Q: An arginine on a helix, flanked by hydrophobic side chains, marks this site on shikimate kinase from unclassified Ignavibacteria. The binder is a nanobody, numbered sequentially along its chain.

Target: MGSRRKNLIYLTGFMGSGKSTIAPILANTLGYSYRDIDSEIELATGKRVSELFTDHGEKYFRDVERRLLQEASRLQGCIISLGGGTIANEINLQIVKSSGVLIYLAATVDQIMRRVRNKSNRPLLLTPDGERLSEDALQRRIAILLRERIPYYEQADVTVVTGDQPVGLTIDKIVRSINGLVE

Starting binder: QVQLQESGGGLVQAGGSLRLSCATSTHIDGFRAMAWFRQAPGKEREFVAVLIIIIGFTDYANSVKNRFTISRDNAKNTVYLQMNSLKPEDTAVYYCAARSRGGGFDEPSDYDNWGQGTQVTVSS

What kind of evidence is there?

A: Every structure and outcome here is computed, and none has been checked by experiment. Each variant is compared with the parent sequence, the best design so far.

Q: The binder's F57, in CDR2, lies against the target's V109, A143, L146, R147 and I150. What would you expect from F57A?

A: Expect much weaker binding, with no reliable pose predicted. A methyl group probably leaves this largely hydrophobic patch uncovered.

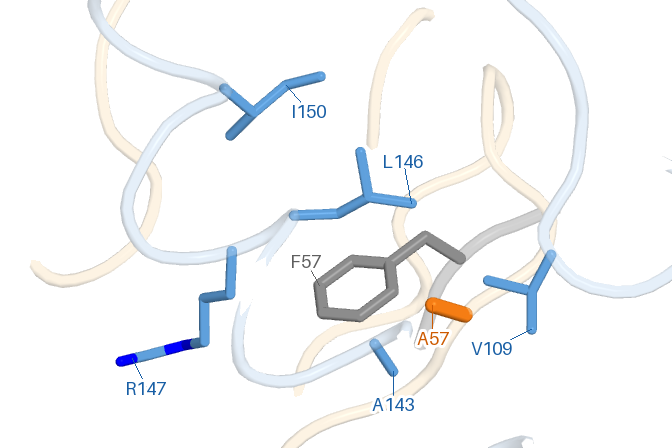
F57A beside target V109, A143, L146, R147 and I150, with the old side chain gray, the new one orange and target residues blue. Throughout, dashed lines are the polar contacts of just the one model drawn; only those that persist from model to model count as bonds in the text.

Q: Also in CDR2, I55 touches target A106, A107, T108 and I150, and forms a backbone hydrogen bond with V109. Does I55N help or harm?

A: It harms predicted binding severely, leaving no convincing pose. A polar amide likely makes a poor substitute for hydrocarbon here.

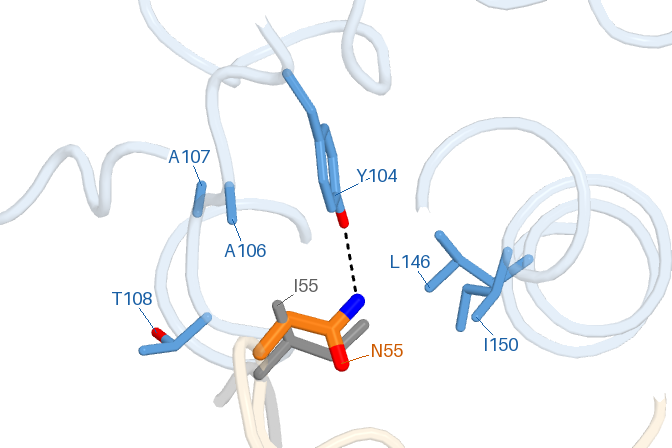
I55N near target A106, A107, T108 and I150.

Q: The binder's D106, in CDR3, forms a salt bridge with target R147. Is D106E neutral?

A: Yes, it is predicted to be about neutral. Glutamate keeps the bridge, apparently accommodating its extra length. The parent sequence stays.

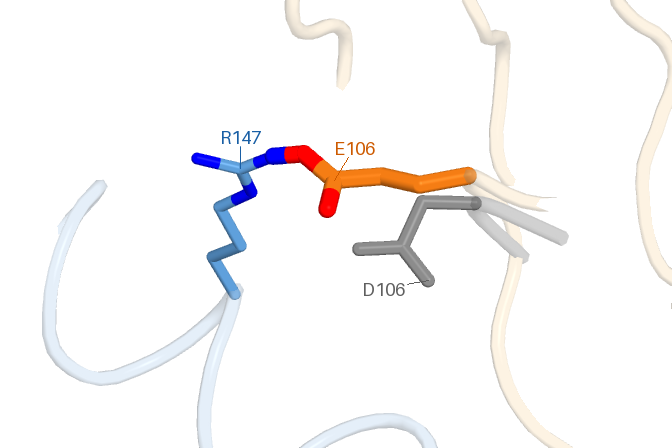
D106E with target R147.

Q: Back at the binder's I55, against target residues 106 to 108 and I150, is complex formation favoured by I55V?

A: It is strongly disfavoured in the prediction, and no dependable pose emerges. Valine is hydrophobic too, so isoleucine's exact reach seems to matter.

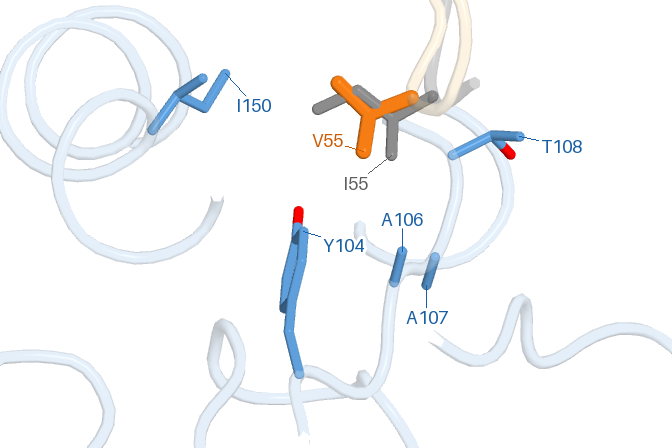
I55V near target A106, A107, T108 and I150.

Q: R99 in CDR3 makes a salt bridge with target E154. How does the R99M variant bind?

A: Far more weakly than the parent sequence, by prediction, without a settled pose. Methionine is long but uncharged, so losing the bridge is the likely cause.

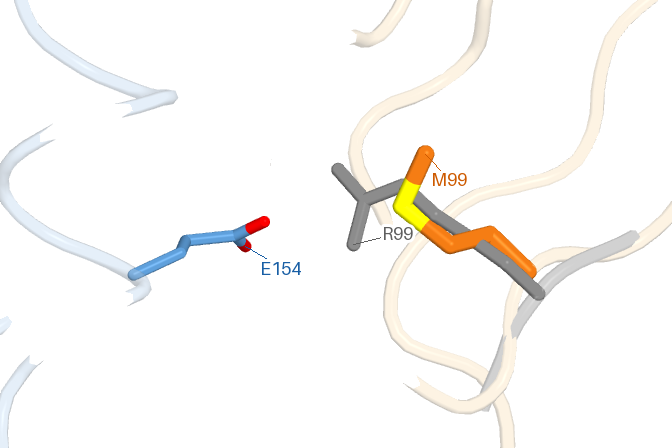
R99M near target E154, with the variant laid onto the earlier design's pose.

Q: What would you expect from F57Y, at the binder ring covering the patch around target V109 and L146?

A: Expect much weaker binding, with no trustworthy pose. The added hydroxyl may lack room or a hydrogen-bonding partner.

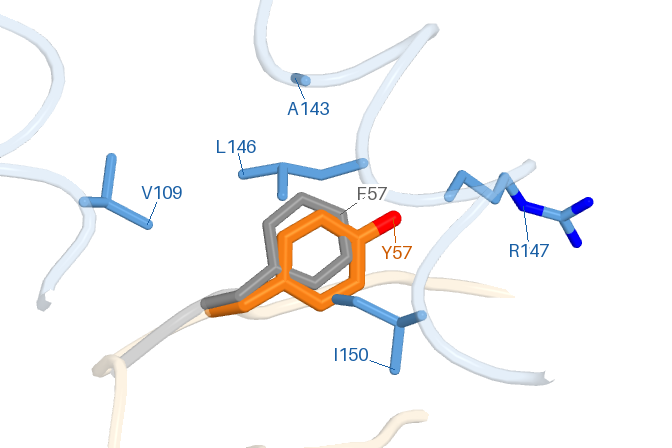
F57Y beside target V109, A143, L146, R147 and I150.

Q: In CDR2, I52 touches target I150, while D59 rests against target R147 in a salt bridge. Do I52H and D59Q together help or harm?

A: They do great harm to predicted binding, and the pose becomes uncertain. One mutation adds polarity at a hydrophobic contact and the other removes a charge; either could be responsible.

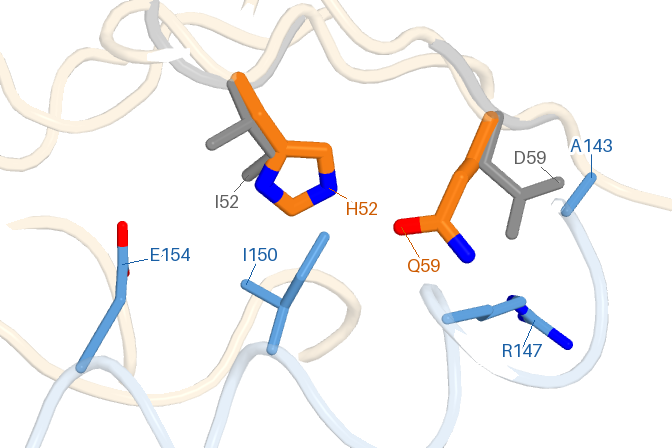
I52H and D59Q near target R147 and I150, with the variant laid onto the earlier design's pose.

Q: The binder's R99 pairs with target E154. Is R99E neutral?

A: No, it is predicted to be very detrimental, with no credible pose. Two carboxylates would repel, although the methionine result suggests that losing the positive charge is already enough.

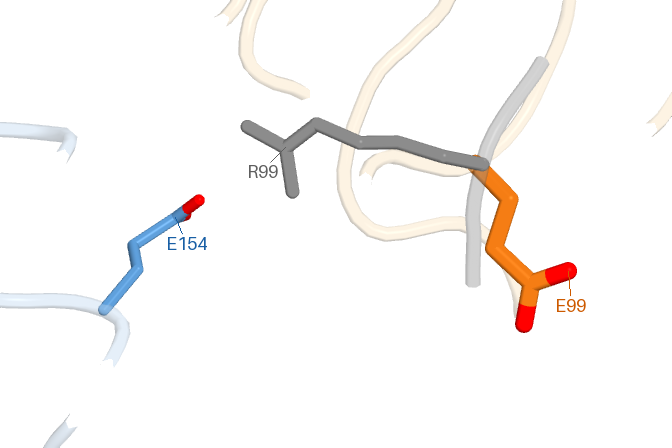
R99E near target E154, with the variant laid onto the earlier design's pose.

Q: F105 in CDR3 sits against target R147 and P151. Does F105L favour complex formation?

A: Yes, the prediction favours it, and this becomes the parent sequence. Leucine touches R147 but no longer P151. A smaller side chain may seat more easily, though the contacts don't explain the gain.

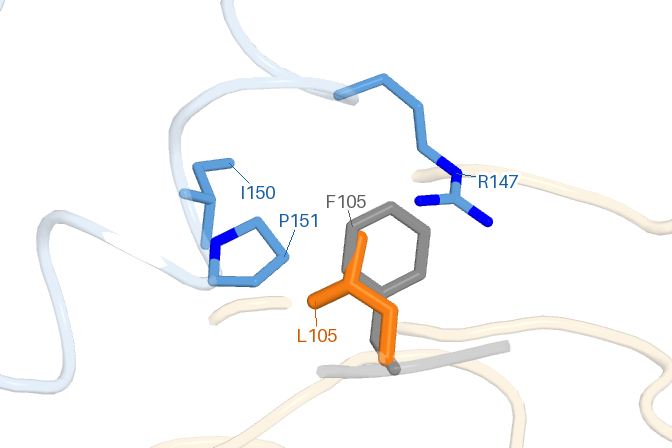
F105L with target R147, I150 and P151.

Q: R32 in CDR1 hydrogen-bonds to target T159, and the binder's F57 covers the hydrophobic patch. How does a variant with R32L and F57Y bind?

A: Much more weakly, according to the prediction, with no clear pose. F57Y was comparably damaging alone, so this says little about R32L.

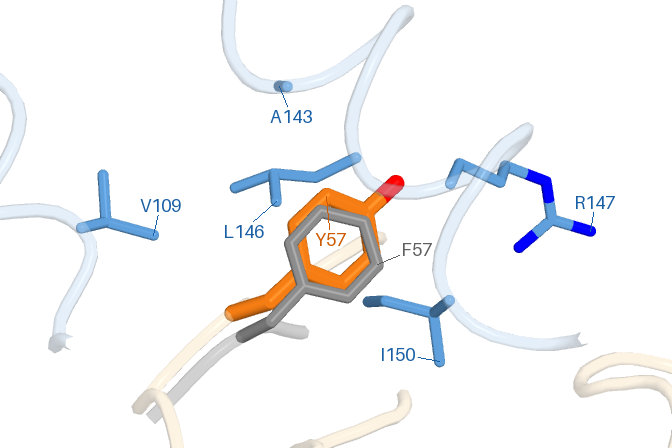
F57Y beside target V109, A143, L146, R147 and I150.

Q: G102 in CDR3 only grazes target E154. What would you expect from G102A?

A: Expect stronger binding, probably, and this is the new parent sequence. Alanine nestles against target E154 and Q155. The binder's R32 shifts its hydrogen bond from T159 to the E154 backbone, and its I54 leaves target V161. The methyl may fill a gap and steady the loop.

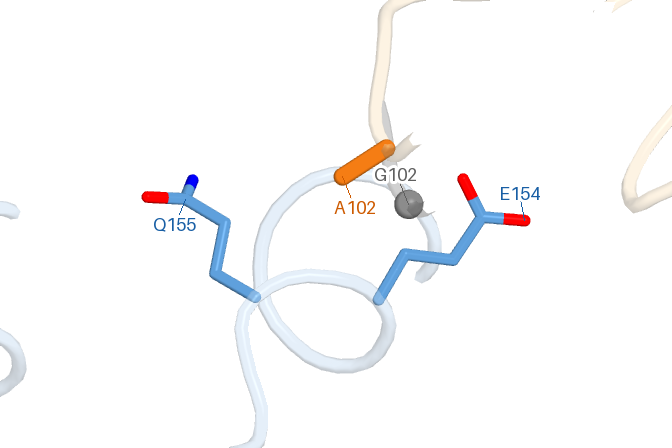
G102A with target E154 and Q155.

Q: The binder's S109, in CDR3, has no lasting target contact. Does S109E help or harm?

A: Neither, really, in the prediction. Glutamate finds no steady partner either, and the mutation is not kept.

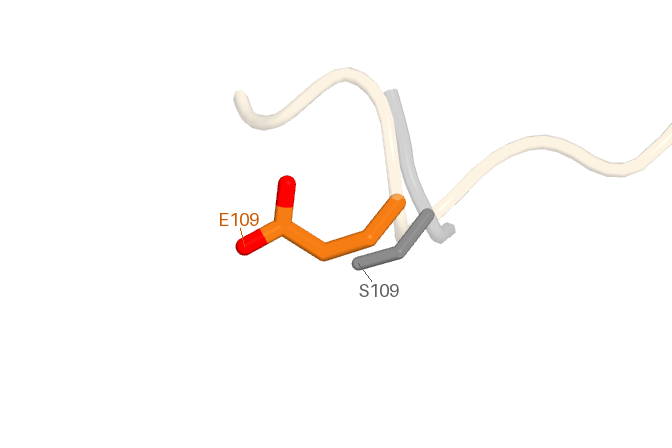
S109E, with no target residue close enough to draw.

Q: The binder's I52 rests on target I150. Is I52Y neutral?

A: No, it is predicted to be detrimental. Tyrosine keeps I150 and reaches target E154, hydrogen-bonding to it. The binder's R32 trades its packing and backbone bond at E154 for a salt bridge. Binder F47 and I55 gain contact with target R147 and V109 respectively, while I54 loses target A106. Despite the new contacts, the bulky ring may push its neighbours into a poorer fit.

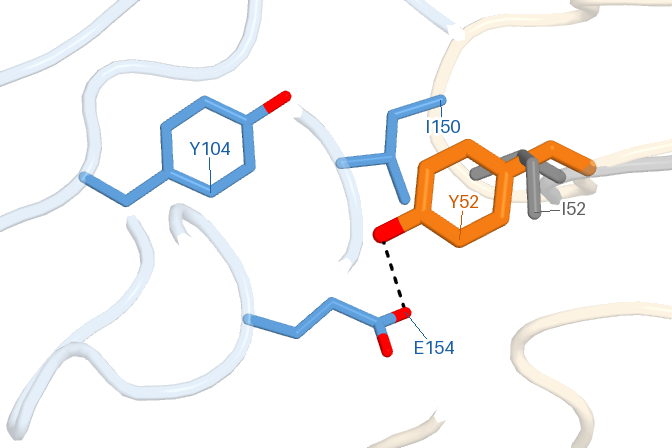
I52Y with target Y104, I150 and E154.

Q: R101 in CDR3 just brushes target E154. Is complex formation favoured or disfavoured by R101K?

A: Neither; predicted formation is about the same. Lysine keeps the charge and the marginal contact, and the parent sequence stands.

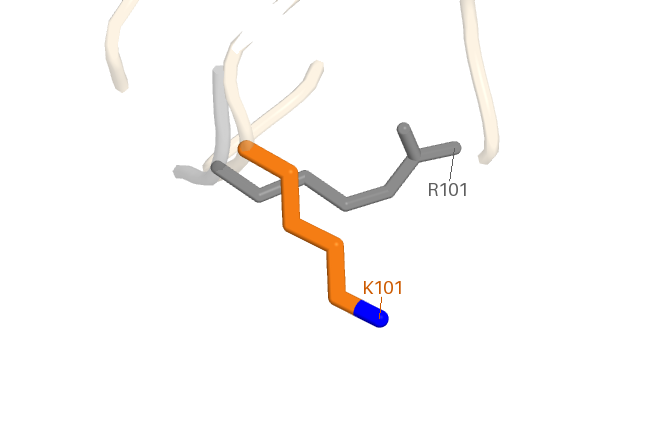
R101K, with no target residue close enough to draw.

Q: The binder's F57 fills the hydrophobic patch, and its A102 touches target E154 and Q155. How does a variant with F57W and A102G bind?

A: It is predicted to bind far more weakly, with no reliable pose. The previous parent sequence held its pose with G102, so an oversized tryptophan is the likelier problem.

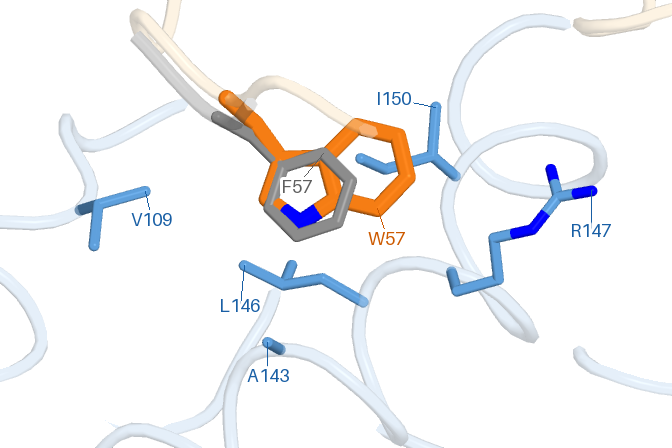
F57W beside target V109, A143, L146, R147 and I150.

Q: The binder's R32 touches target E154 and bonds to its backbone, while G104 in CDR3 skims target P151. What would you expect from R32K with G104K?

A: Expect stronger binding, and both pass into the parent sequence. K32 touches E154 without the hydrogen bond, and K104 still only skims P151. The binder's G103 gains a backbone hydrogen bond to E154, and its L105 reaches target I150. CDR3 may be settling closer, but neither mutation can be credited alone.

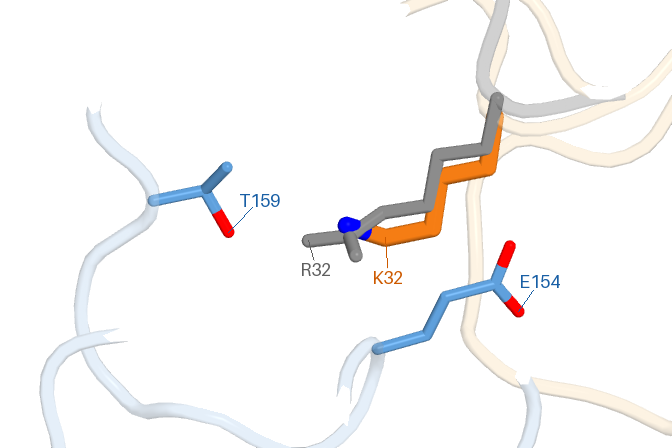
R32K with target E154 and T159.

Q: I54 in CDR2 lies on target Y104 and A106, and the binder's L105 now touches target R147, I150 and P151. Do I54F and L105I help or harm?

A: Together they harm predicted binding greatly. F54 sits on target T159 and V161 instead, and I105 retains only R147. Both stay hydrophobic, so shape is probably at fault, at either position or both.

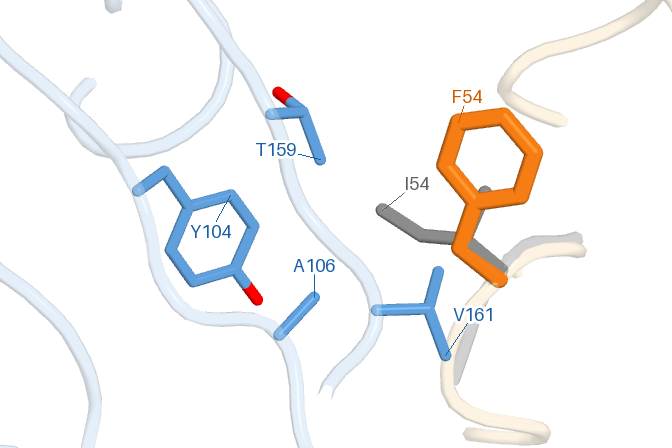
I54F with target Y104, A106, T159 and V161.

Q: Which design comes out best overall?

A: The one carrying R32K, G102A, G104K and F105L. It has a confidently modelled interface and is predicted to bind far better than the start.

Final binder: QVQLQESGGGLVQAGGSLRLSCATSTHIDGFKAMAWFRQAPGKEREFVAVLIIIIGFTDYANSVKNRFTISRDNAKNTVYLQMNSLKPEDTAVYYCAARSRAGKLDEPSDYDNWGQGTQVTVSS

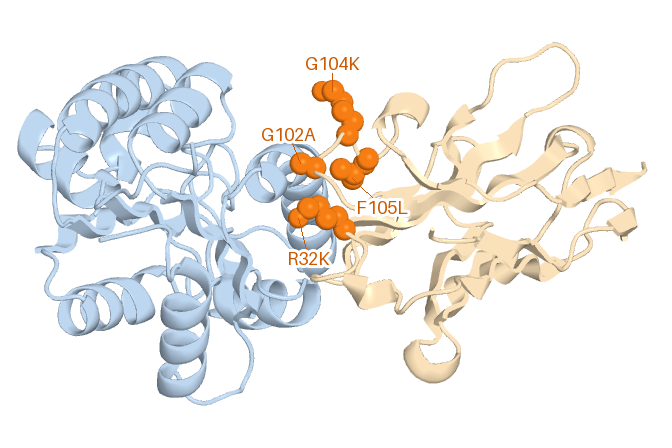
The final complex, with the target pale blue, the binder pale orange and side chains that differ from the start as orange spheres.

Q: What does this target want from a binder?

A: The predictions favour a closely fitted hydrophobic CDR2. Binder F57 covers target V109, A143, L146 and I150, and binder I55 lies along target A106 and A107 while bonding to the V109 backbone. Isoleucines at binder positions 52 and 54 complete this surface.

Around it, they favour complementary charges: binder R99 against target E154, and an acid such as binder D59 against target R147, although D59 is never changed alone. The framework's K65 sits near R147 with the same charge, a possible but untested liability.

In CDR3, they favour alanine at 102 against target E154 and Q155, and leucine at 105 against target R147, I150 and P151. Lysines at binder positions 32 and 104 are supported only as a pair, while positions 101, 106 and 109 tolerate the mutations tried.

They argue against resizing F57 or giving it a hydroxyl, shortening I55 or making it polar, putting tyrosine at 52, combining I54F with L105I, and removing or reversing the charge at 99.